Scientist: The target is a SnoaL-like domain-containing protein from Actinomycetes.

Target sequence: MDEKSVTELVGRYIAIWNESDDRARRALLDDVFTPGATYVDPNTAAEGAPAIDRYIAAAQRNFGGMSFTFGEVLTHHDAVHFAWQVGPAGGAPVVGGFDVAWLDGGRIARLYGFFTGC

Starting nanobody, numbered sequentially like the target: QVQLVESGGGLVQPGGSLRLSCAASGRTFSSGGINSLAWFRQAPGQGLEAVATIYLSDGSTYYADSVKGRFTISRDNSKNTLYLQMNSLRAEDTAVYYCAALDLRRGWFLYWGQGTLVTVSS

Backbone model:
């Protein structure tokens, strides 16, 4: 994928985290991830859309009122690196980090999330 | 469980300074699981704003644009205390200030203090 298309995909990925409606969030997730995708961060290692969706929903319950944004996107071949932050809109981030992802057919097949210092 | 108690608020003139403290008990900041510490504020009739954050792993700090260059977040692990040094205070800094701790091991859970009031007025 070209750099613009990868950036748009990252934007749709971030939108999953900002979507509190269960049906809309799952629709975005199915659009962004491959059916057998894996998601790993310091709290979870999830496989498949239902597990990933359940984790994000649980995180949203703890982190309600927060907004996810993303920063610089770096890509080569099927590898993607992007920075992200989360906190109340217009304020300092409360947590940030970066993700590394592998793409398959324009979707995320594997994603590894790292918090700053994790 | 971690418990957070803020102190150091009060009335100050524009251009003045205050130092807020947030004492933690129950679990230390250095005991693992706590990823970052932050100060939030809420002005009357306004939403909650994250003012400053410090990451415990490397000491990196982040600030809201409205306070950059005027406020400094810091911590003292031996006293299990978070600080906010507020300089060049303005009327728009008037708010209740809350400290918060992110517990990584509880899936993005934030612990909150009860808040301390800062009033900047002539």
């Amino acid at each position: 994928m070209d750099e613009k298309s990868v950036t748009e995909l990252v934007g749709r990925y971030i939108a999953i985290w900002n979507e509190s409606d269960d049906r809309a969030r799952r629709a975005l997730l199915d659009d962004v991830f491959t059916p057998g995708a894996t998601y790993v961060d310091p709290n979870t290692a999830a496989e498949g859309a239902p597990a990933i969706d359940r984790y994000i929903a649980a995180a949203q319950r703890n982190f309600g009122g927060m907004s996810f944004t993303f920063g610089e996107v770096l890509t080569h071949h099927d590898a993607v690196h992007f920075a992200w932050q989360v906190g109340p809109a217009g304020g300092a981030p409360v947590v940030g980090g970066f993700d590394v992802a592998w793409l398959d057919g324009g979707r995320i097949a594997r994603l590894y999330g790292f918090f700053t210092g994790c | 469980q971690v418990q957070l108690v803020e102190s150091g608020g009060g009335l100050v003139q524009p251009g003045g300074s205050l130092r807020l403290s947030c004492a933690a008990s129950g679990r230390t900041f250095s005991s693992g699981g706590i990823n970052s510490l932050a100060w939030f504020r809420q002005a009357p009739g306004q939403g909650l704003e994250a003012v400053a954050t410090i990451y415990l792993s490397d000491g990196s700090t982040y600030y809201a644009d409205s306070v950059k260059g005027r406020f400094t977040i810091s911590r003292d692990n031996s006293k299990n205390t978070l600080y906010l040094q507020m300089n060049s205070l303005r009327a728009e800094d008037t708010a209740v200030y809350y400290c918060a701790a992110l517990d990584l091991r509880r899936g993005w859970f934030l612990y909150w203090g009860q808040g301390t009031l800062v009033t900047v007025s002539s």

All structures and effects on binding here are a model's predictions, not measurements.

What does G107R in the binder's CDR3 do?

Colleague: The modelled interaction gets weaker. The glycine's backbone hydrogen-bonds to target N62, whereas the arginine variant cannot be placed reliably. A long, charged side chain may be hard to accommodate there.

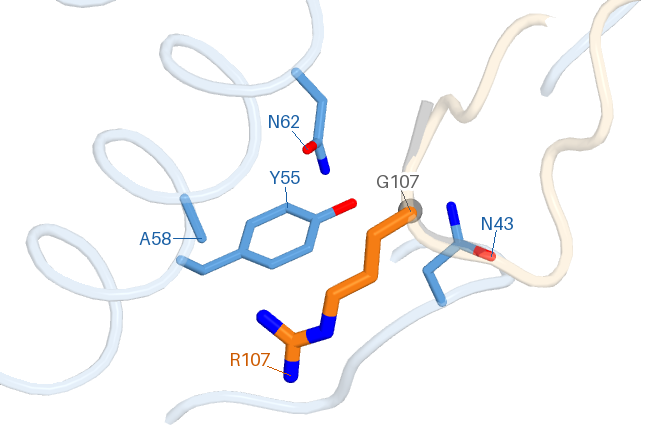
Binder G107R near target N43, Y55, A58 and N62, with the old side chain gray, the new one orange and target residues blue. Dashes in these pictures mark polar contacts in a single prediction; the discussion ignores those that don't recur across predictions.

Scientist: What about D58S in CDR2 with R105F in CDR3?

Colleague: Predicted binding is about the same, so neither is kept. Binder position 58 trades a faint contact with target T116 for one with G117. Binder R105 only grazes target N43, while phenylalanine rests against P42 and F115. Other contacts form too, but binder W108 loses target V95, perhaps offsetting the gains.

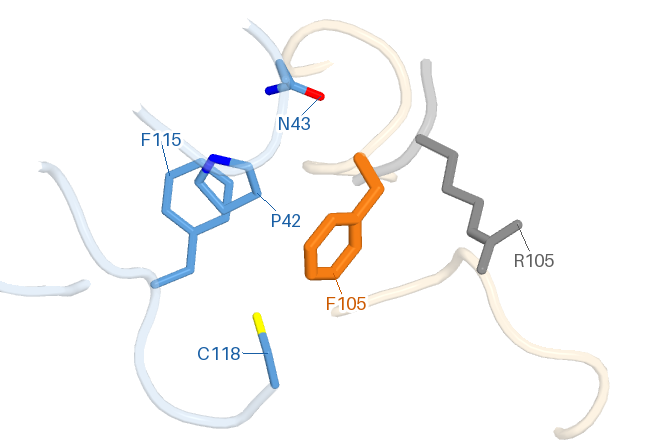
Binder R105F beside target P42, N43, F115 and C118.

Scientist: And W108F alone, in CDR3?

Colleague: It comes out far behind in the prediction. The tryptophan nestles among target W17, A59, F63, F68, W84, V95 and F115, and hydrogen-bonds to target Y55. Phenylalanine gives no dependable pose. Its smaller ring probably underfills this hydrophobic pocket, and it lacks tryptophan's hydrogen-bond donor.

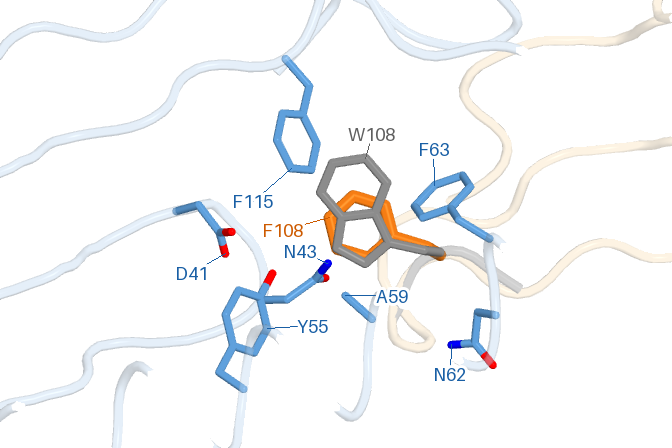
Binder W108F with target Y55, A59, F63 and F115.

Scientist: How do Y62M in CDR2 and R106Y and L110F in CDR3 fare together?

Colleague: That variant is less likely to bind, by the model. Beforehand, binder Y62 lies against target P93, binder R106 brushes target N62, and binder L110 meets target F63. The new arrangement is uncertain, so I can't single out an edit.

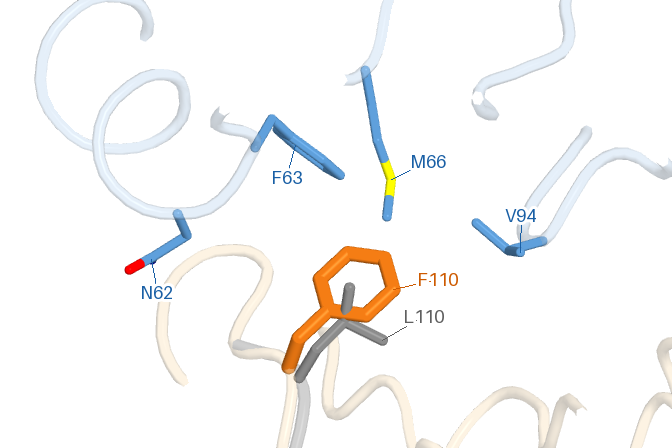
Binder L110F near target N62, F63, M66 and V94.

Scientist: Suppose S36G in CDR1 comes with G107N.

Colleague: The pair is predicted to weaken binding, and no clear pose emerges. Glycine removes the hydroxyl of binder S36, which hydrogen-bonds to the backbone of target V94. Asparagine might also disturb the binder's backbone bond to target N62.

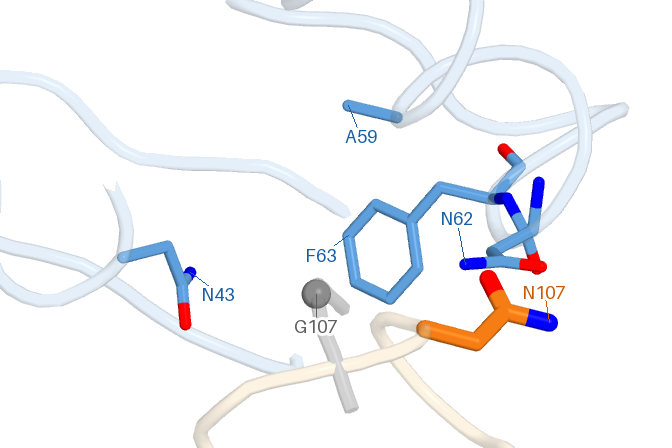
Binder G107N, overlaid on the earlier pose, with target N43, A59, N62 and F63.

Scientist: What happens with N35H in CDR1?

Colleague: The modelled interaction gets stronger, and this becomes the working design. Asparagine only skims target C118, while histidine sits against target V95 and hydrogen-bonds to the backbone of T116. Its ring plausibly suits a spot where a hydrophobic side chain lies beside exposed backbone, since it offers both a flat face and polar nitrogens.

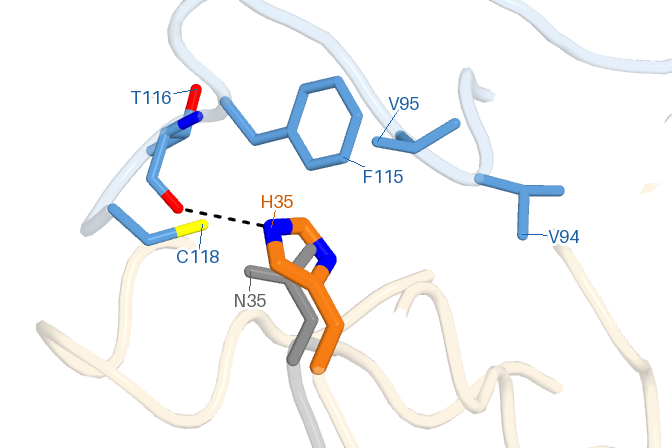
Binder N35H among target V94, V95, F115, T116 and C118.

Scientist: On that background, what do Y55F and D58T in CDR2 do with L104I in CDR3?

Colleague: They come out ahead in the prediction, and all join the working design. Binder Y55 contacts target V95 and T116 and hydrogen-bonds to the G96 backbone. Phenylalanine gives up that bond and lies along target P93 through G96 and against G117. Meanwhile binder H35 bonds to the backbones of target G96 and F115, so removing the hydroxyl may free G96 for the histidine.

Binder T58 makes only light contact, and I104 keeps target F115 while losing the leucine's contacts with target N43 and V95. The credit belongs to the combination.

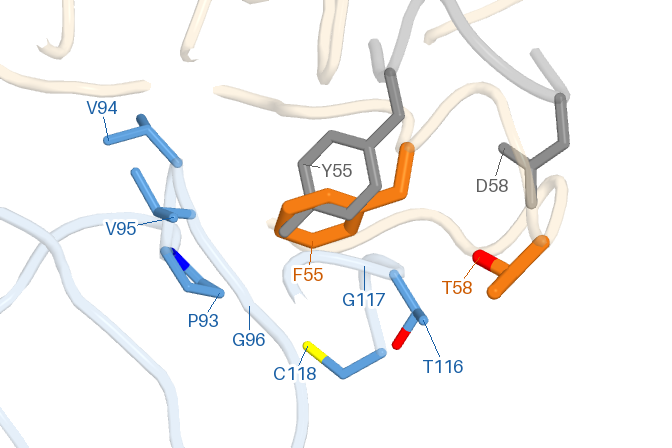
Binder Y55F and D58T with target P93 through G96 and T116 through C118.

Scientist: How about H35L, F55Y and W108R?

Colleague: The design becomes far less likely to bind, by the model, with no trustworthy placement. Leucine cannot make histidine's side-chain bonds to the target backbone, tyrosine restores the hydroxyl, and arginine brings charge to a position facing target F63, V95 and F115. Any of these could contribute.

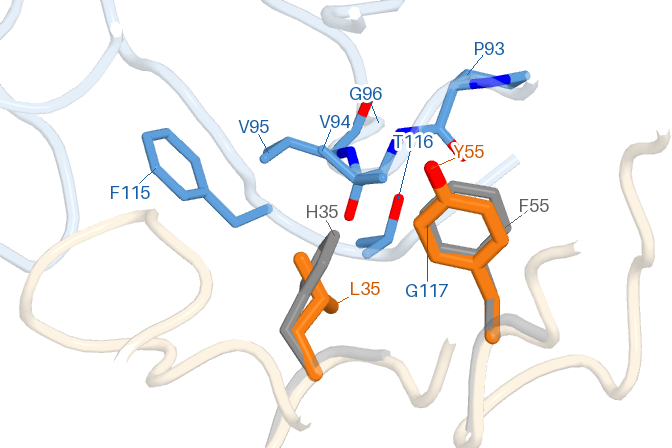
Binder F55Y and H35L, overlaid on the earlier pose, near target V95, G96 and F115.

Scientist: What comes of S36D, S57T and Y62F?

Colleague: The modelled interaction gets much weaker. Aspartate loses the serine's bond to the backbone of target V94, and may leave a charge poorly satisfied. Binder F62 keeps target P93 but loses the tyrosine's packing and hydrogen bond with target C118. Binder T57 gains target G117, while binder H35 loses its bond to target G96. The missing hydrogen bonds seem to outweigh the new packing.

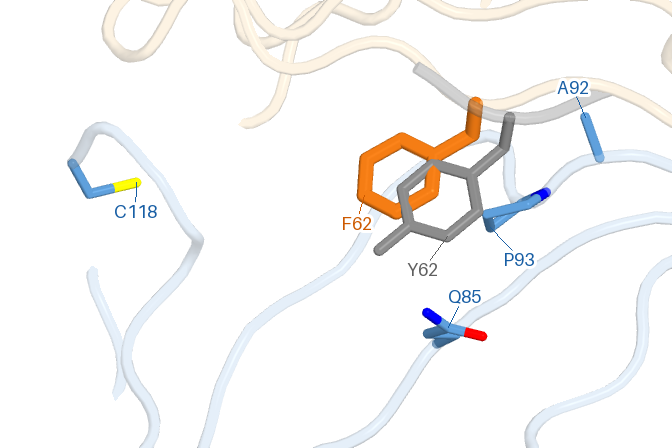
Binder Y62F beside target Q85, A92, P93 and C118.

Scientist: And S36D paired with F55P?

Colleague: That falls far behind in the prediction, without a settled pose. The serine hydroxyl is again missing, and proline removes the aromatic ring lying along target P93 through G96. It may also distort the CDR2 backbone.

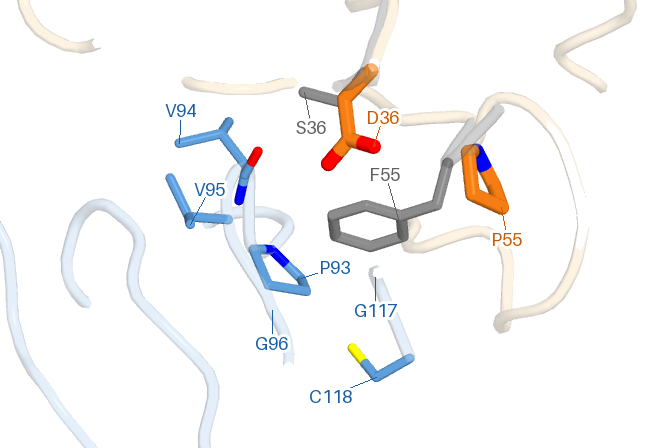
Binder F55P and S36D, overlaid on the earlier pose, along target P93 through G96.

Scientist: Take S57R, T58G and W108R together.

Colleague: They are predicted to weaken binding greatly, and the new contacts are unclear. Binder S57 and T58 only brush the target around T116, whereas binder W108 occupies the hydrophobic pocket. I suspect the lost tryptophan, though this round doesn't isolate it.

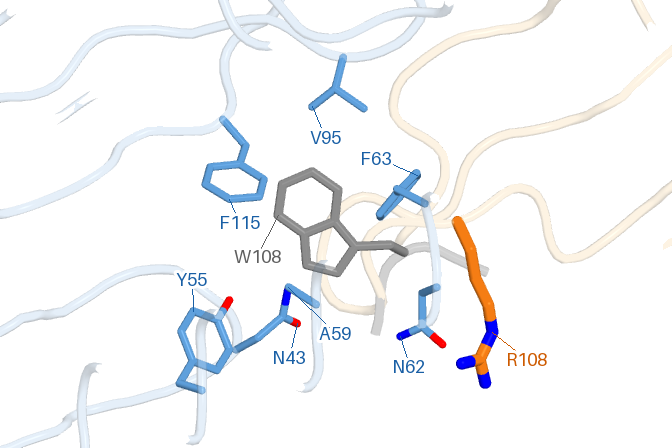
Binder W108R, overlaid on the earlier pose, with target Y55, F63, V95 and F115.

Scientist: What does the model make of S36A with F55W?

Colleague: It finds binding much less likely and cannot position the binder with confidence. Alanine lacks the hydroxyl that bonds to target V94, and tryptophan may be too bulky for the phenylalanine's place along the target strand.

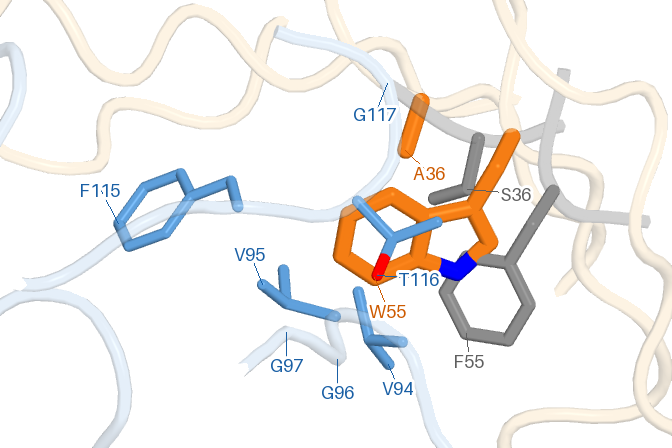
Binder F55W and S36A near target V94, V95, G96 and G117.

Scientist: And the single edit T53F in CDR2?

Colleague: The modelled interaction weakens sharply. Threonine both touches target P93 and hydrogen-bonds to its backbone. The variant has no reliable pose, but a large ring without a hydroxyl would forfeit that bond and probably crowd the proline.

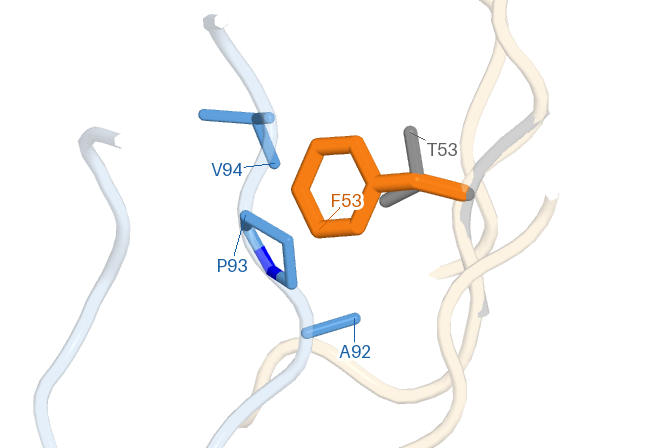
Binder T53F, overlaid on the earlier pose, beside target A92, P93 and V94.

Scientist: What about F55Y with L102D in CDR3?

Colleague: They come out far behind in the prediction, with the binder's placement unresolved. Binder F55 and L102 both lean on target V95. Aspartate would put a charge against that nonpolar side chain, and tyrosine might compete with binder H35 for the target backbone.

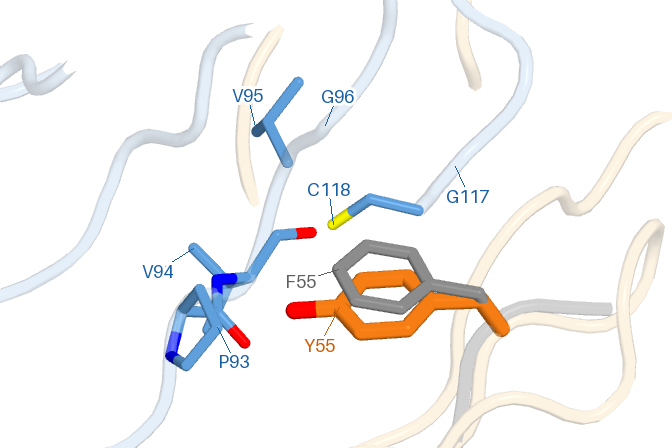
Binder F55Y, overlaid on the earlier pose, with target P93 through G96, G117 and C118.

Scientist: How do G32P and G33N in CDR1 fare with W108R?

Colleague: Predicted binding weakens. Binder positions 32 and 33 have no consistent target contact before or after. R108 has none either, giving up the tryptophan's hold on target F63, V95 and F115, and binder H35 also loses target F115. New contacts appear elsewhere, including binder F109 against target V94, but they don't clearly explain why the setback is smaller than in the earlier W108R rounds.

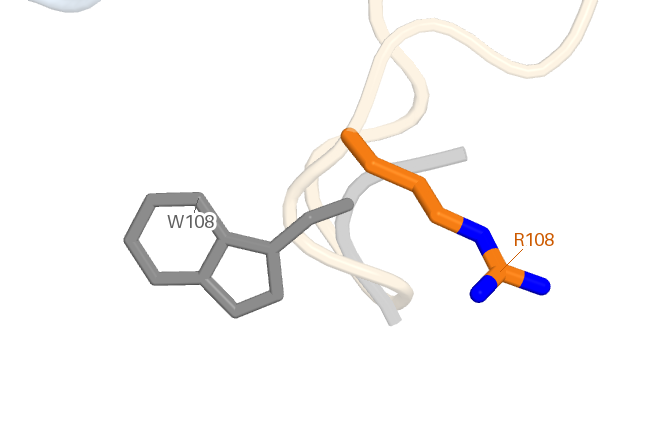
Binder W108R, with the old binder overlaid on the new pose and no target residue close enough to draw.

Scientist: What follows from F55M and Y62A?

Colleague: The pair comes out behind in the prediction. Of the phenylalanine's broad contact, methionine retains only target V95. Alanine still reaches target P93 but loses C118. Binder H35 also swaps its bonds to target G96 and F115 for one to T116, so the aromatic rings may help hold their neighbours in place.

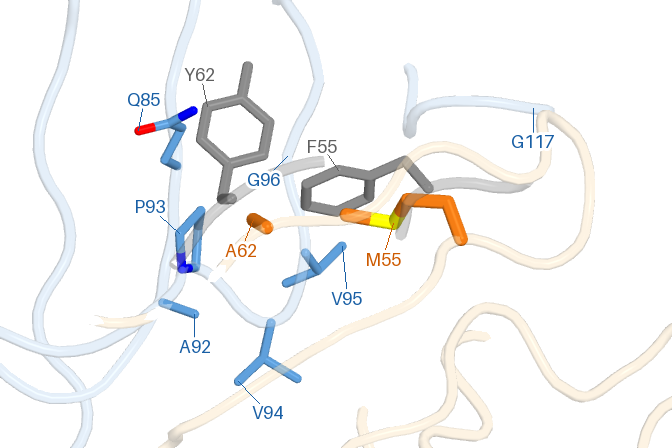
Binder F55M and Y62A with target A92 through G96 and G117.

Scientist: And S36Y, Y62V and L102R?

Colleague: By the model, that variant is far less likely to bind, and its pose is uncertain. Tyrosine may be too large for the serine's spot at target V94, valine may fall short of target C118, and arginine brings charge toward target V95. Their effects can't be separated.

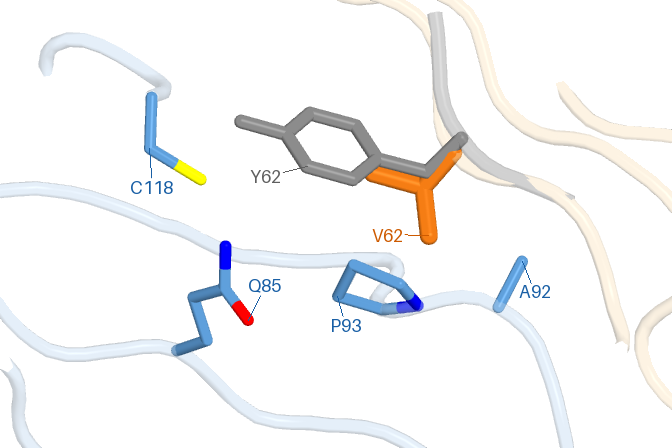
Binder Y62V, overlaid on the earlier pose, near target Q85, A92, P93 and C118.

Scientist: What do S57R and G107M do together?

Colleague: They are predicted to strengthen binding, and both enter the working design. Arginine rests against target T116, which serine only grazed. Methionine keeps the backbone bond to target N62, adds one to N43, and lies against target N43, Y55, A58 and A59. Binder W108 regains target W17 and F68, and binder F40 regains target M66.

A flexible, nonpolar side chain at binder position 107 may suit this helical face better than the charged arginine or polar asparagine tried there earlier, though neither edit in this round is tested alone.

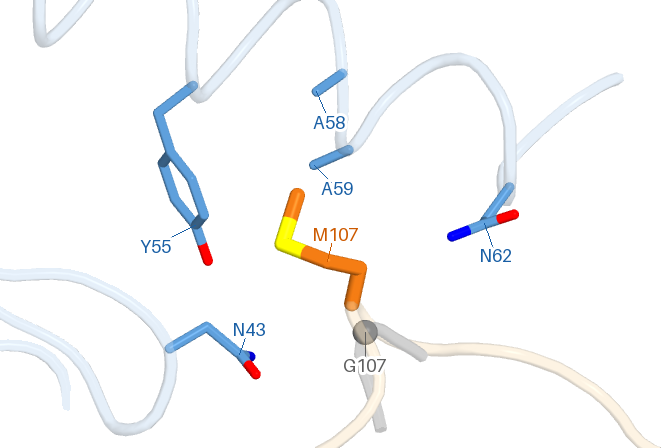
Binder G107M with target N43, Y55, A58, A59 and N62.

Scientist: Which design is best overall?

Colleague: That one, which comes out far ahead of the start in the prediction and has a confidently modelled interface. It carries N35H, Y55F, S57R, D58T, L104I and G107M.

Final sequence: QVQLVESGGGLVQPGGSLRLSCAASGRTFSSGGIHSLAWFRQAPGQGLEAVATIFLRTGSTYYADSVKGRFTISRDNSKNTLYLQMNSLRAEDTAVYYCAALDIRRMWFLYWGQGTLVTVSS

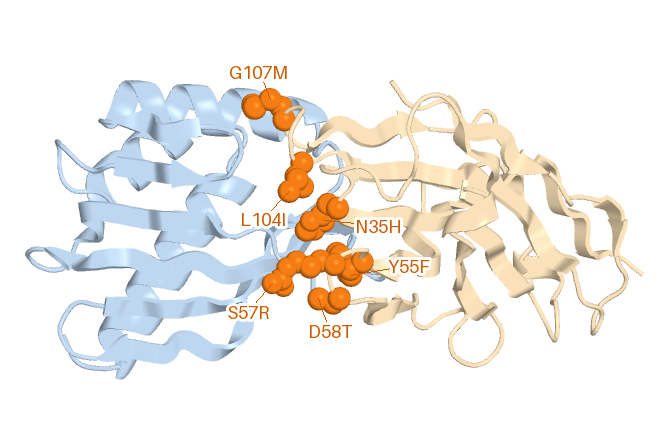
The final complex, with the target pale blue, the binder pale orange and side chains that differ from the start as orange spheres.

Scientist: So what does this target want from a binder?

Colleague: The predictions favor tryptophan at binder position 108, filling the pocket lined by target W17, F63, F68 and F115. Around it they favor nonpolar side chains: binder L102 against target V95, I104 against target F115, and probably M107 against the target helix.

Along target P93 through G96, they favor compact side chains that hydrogen-bond to backbone, namely binder H35, S36 and T53. Single edits support H35 and T53, while the case for S36 comes from combinations. So does the case for binder F55 and Y62, whose rings span that stretch and the target's C-terminal end. In the binder's framework, F40 meets target M66 and V94, and A50 pairs backbones with target A92.

The predictions argue against shrinking W108 or putting a bulky ring at binder position 53. Variants that replace S36, F55 or Y62, or put charge at 102 or 108, also fall behind, as does arginine at 107. Arginine appears tolerated at binder position 57, away from the hydrophobic pocket.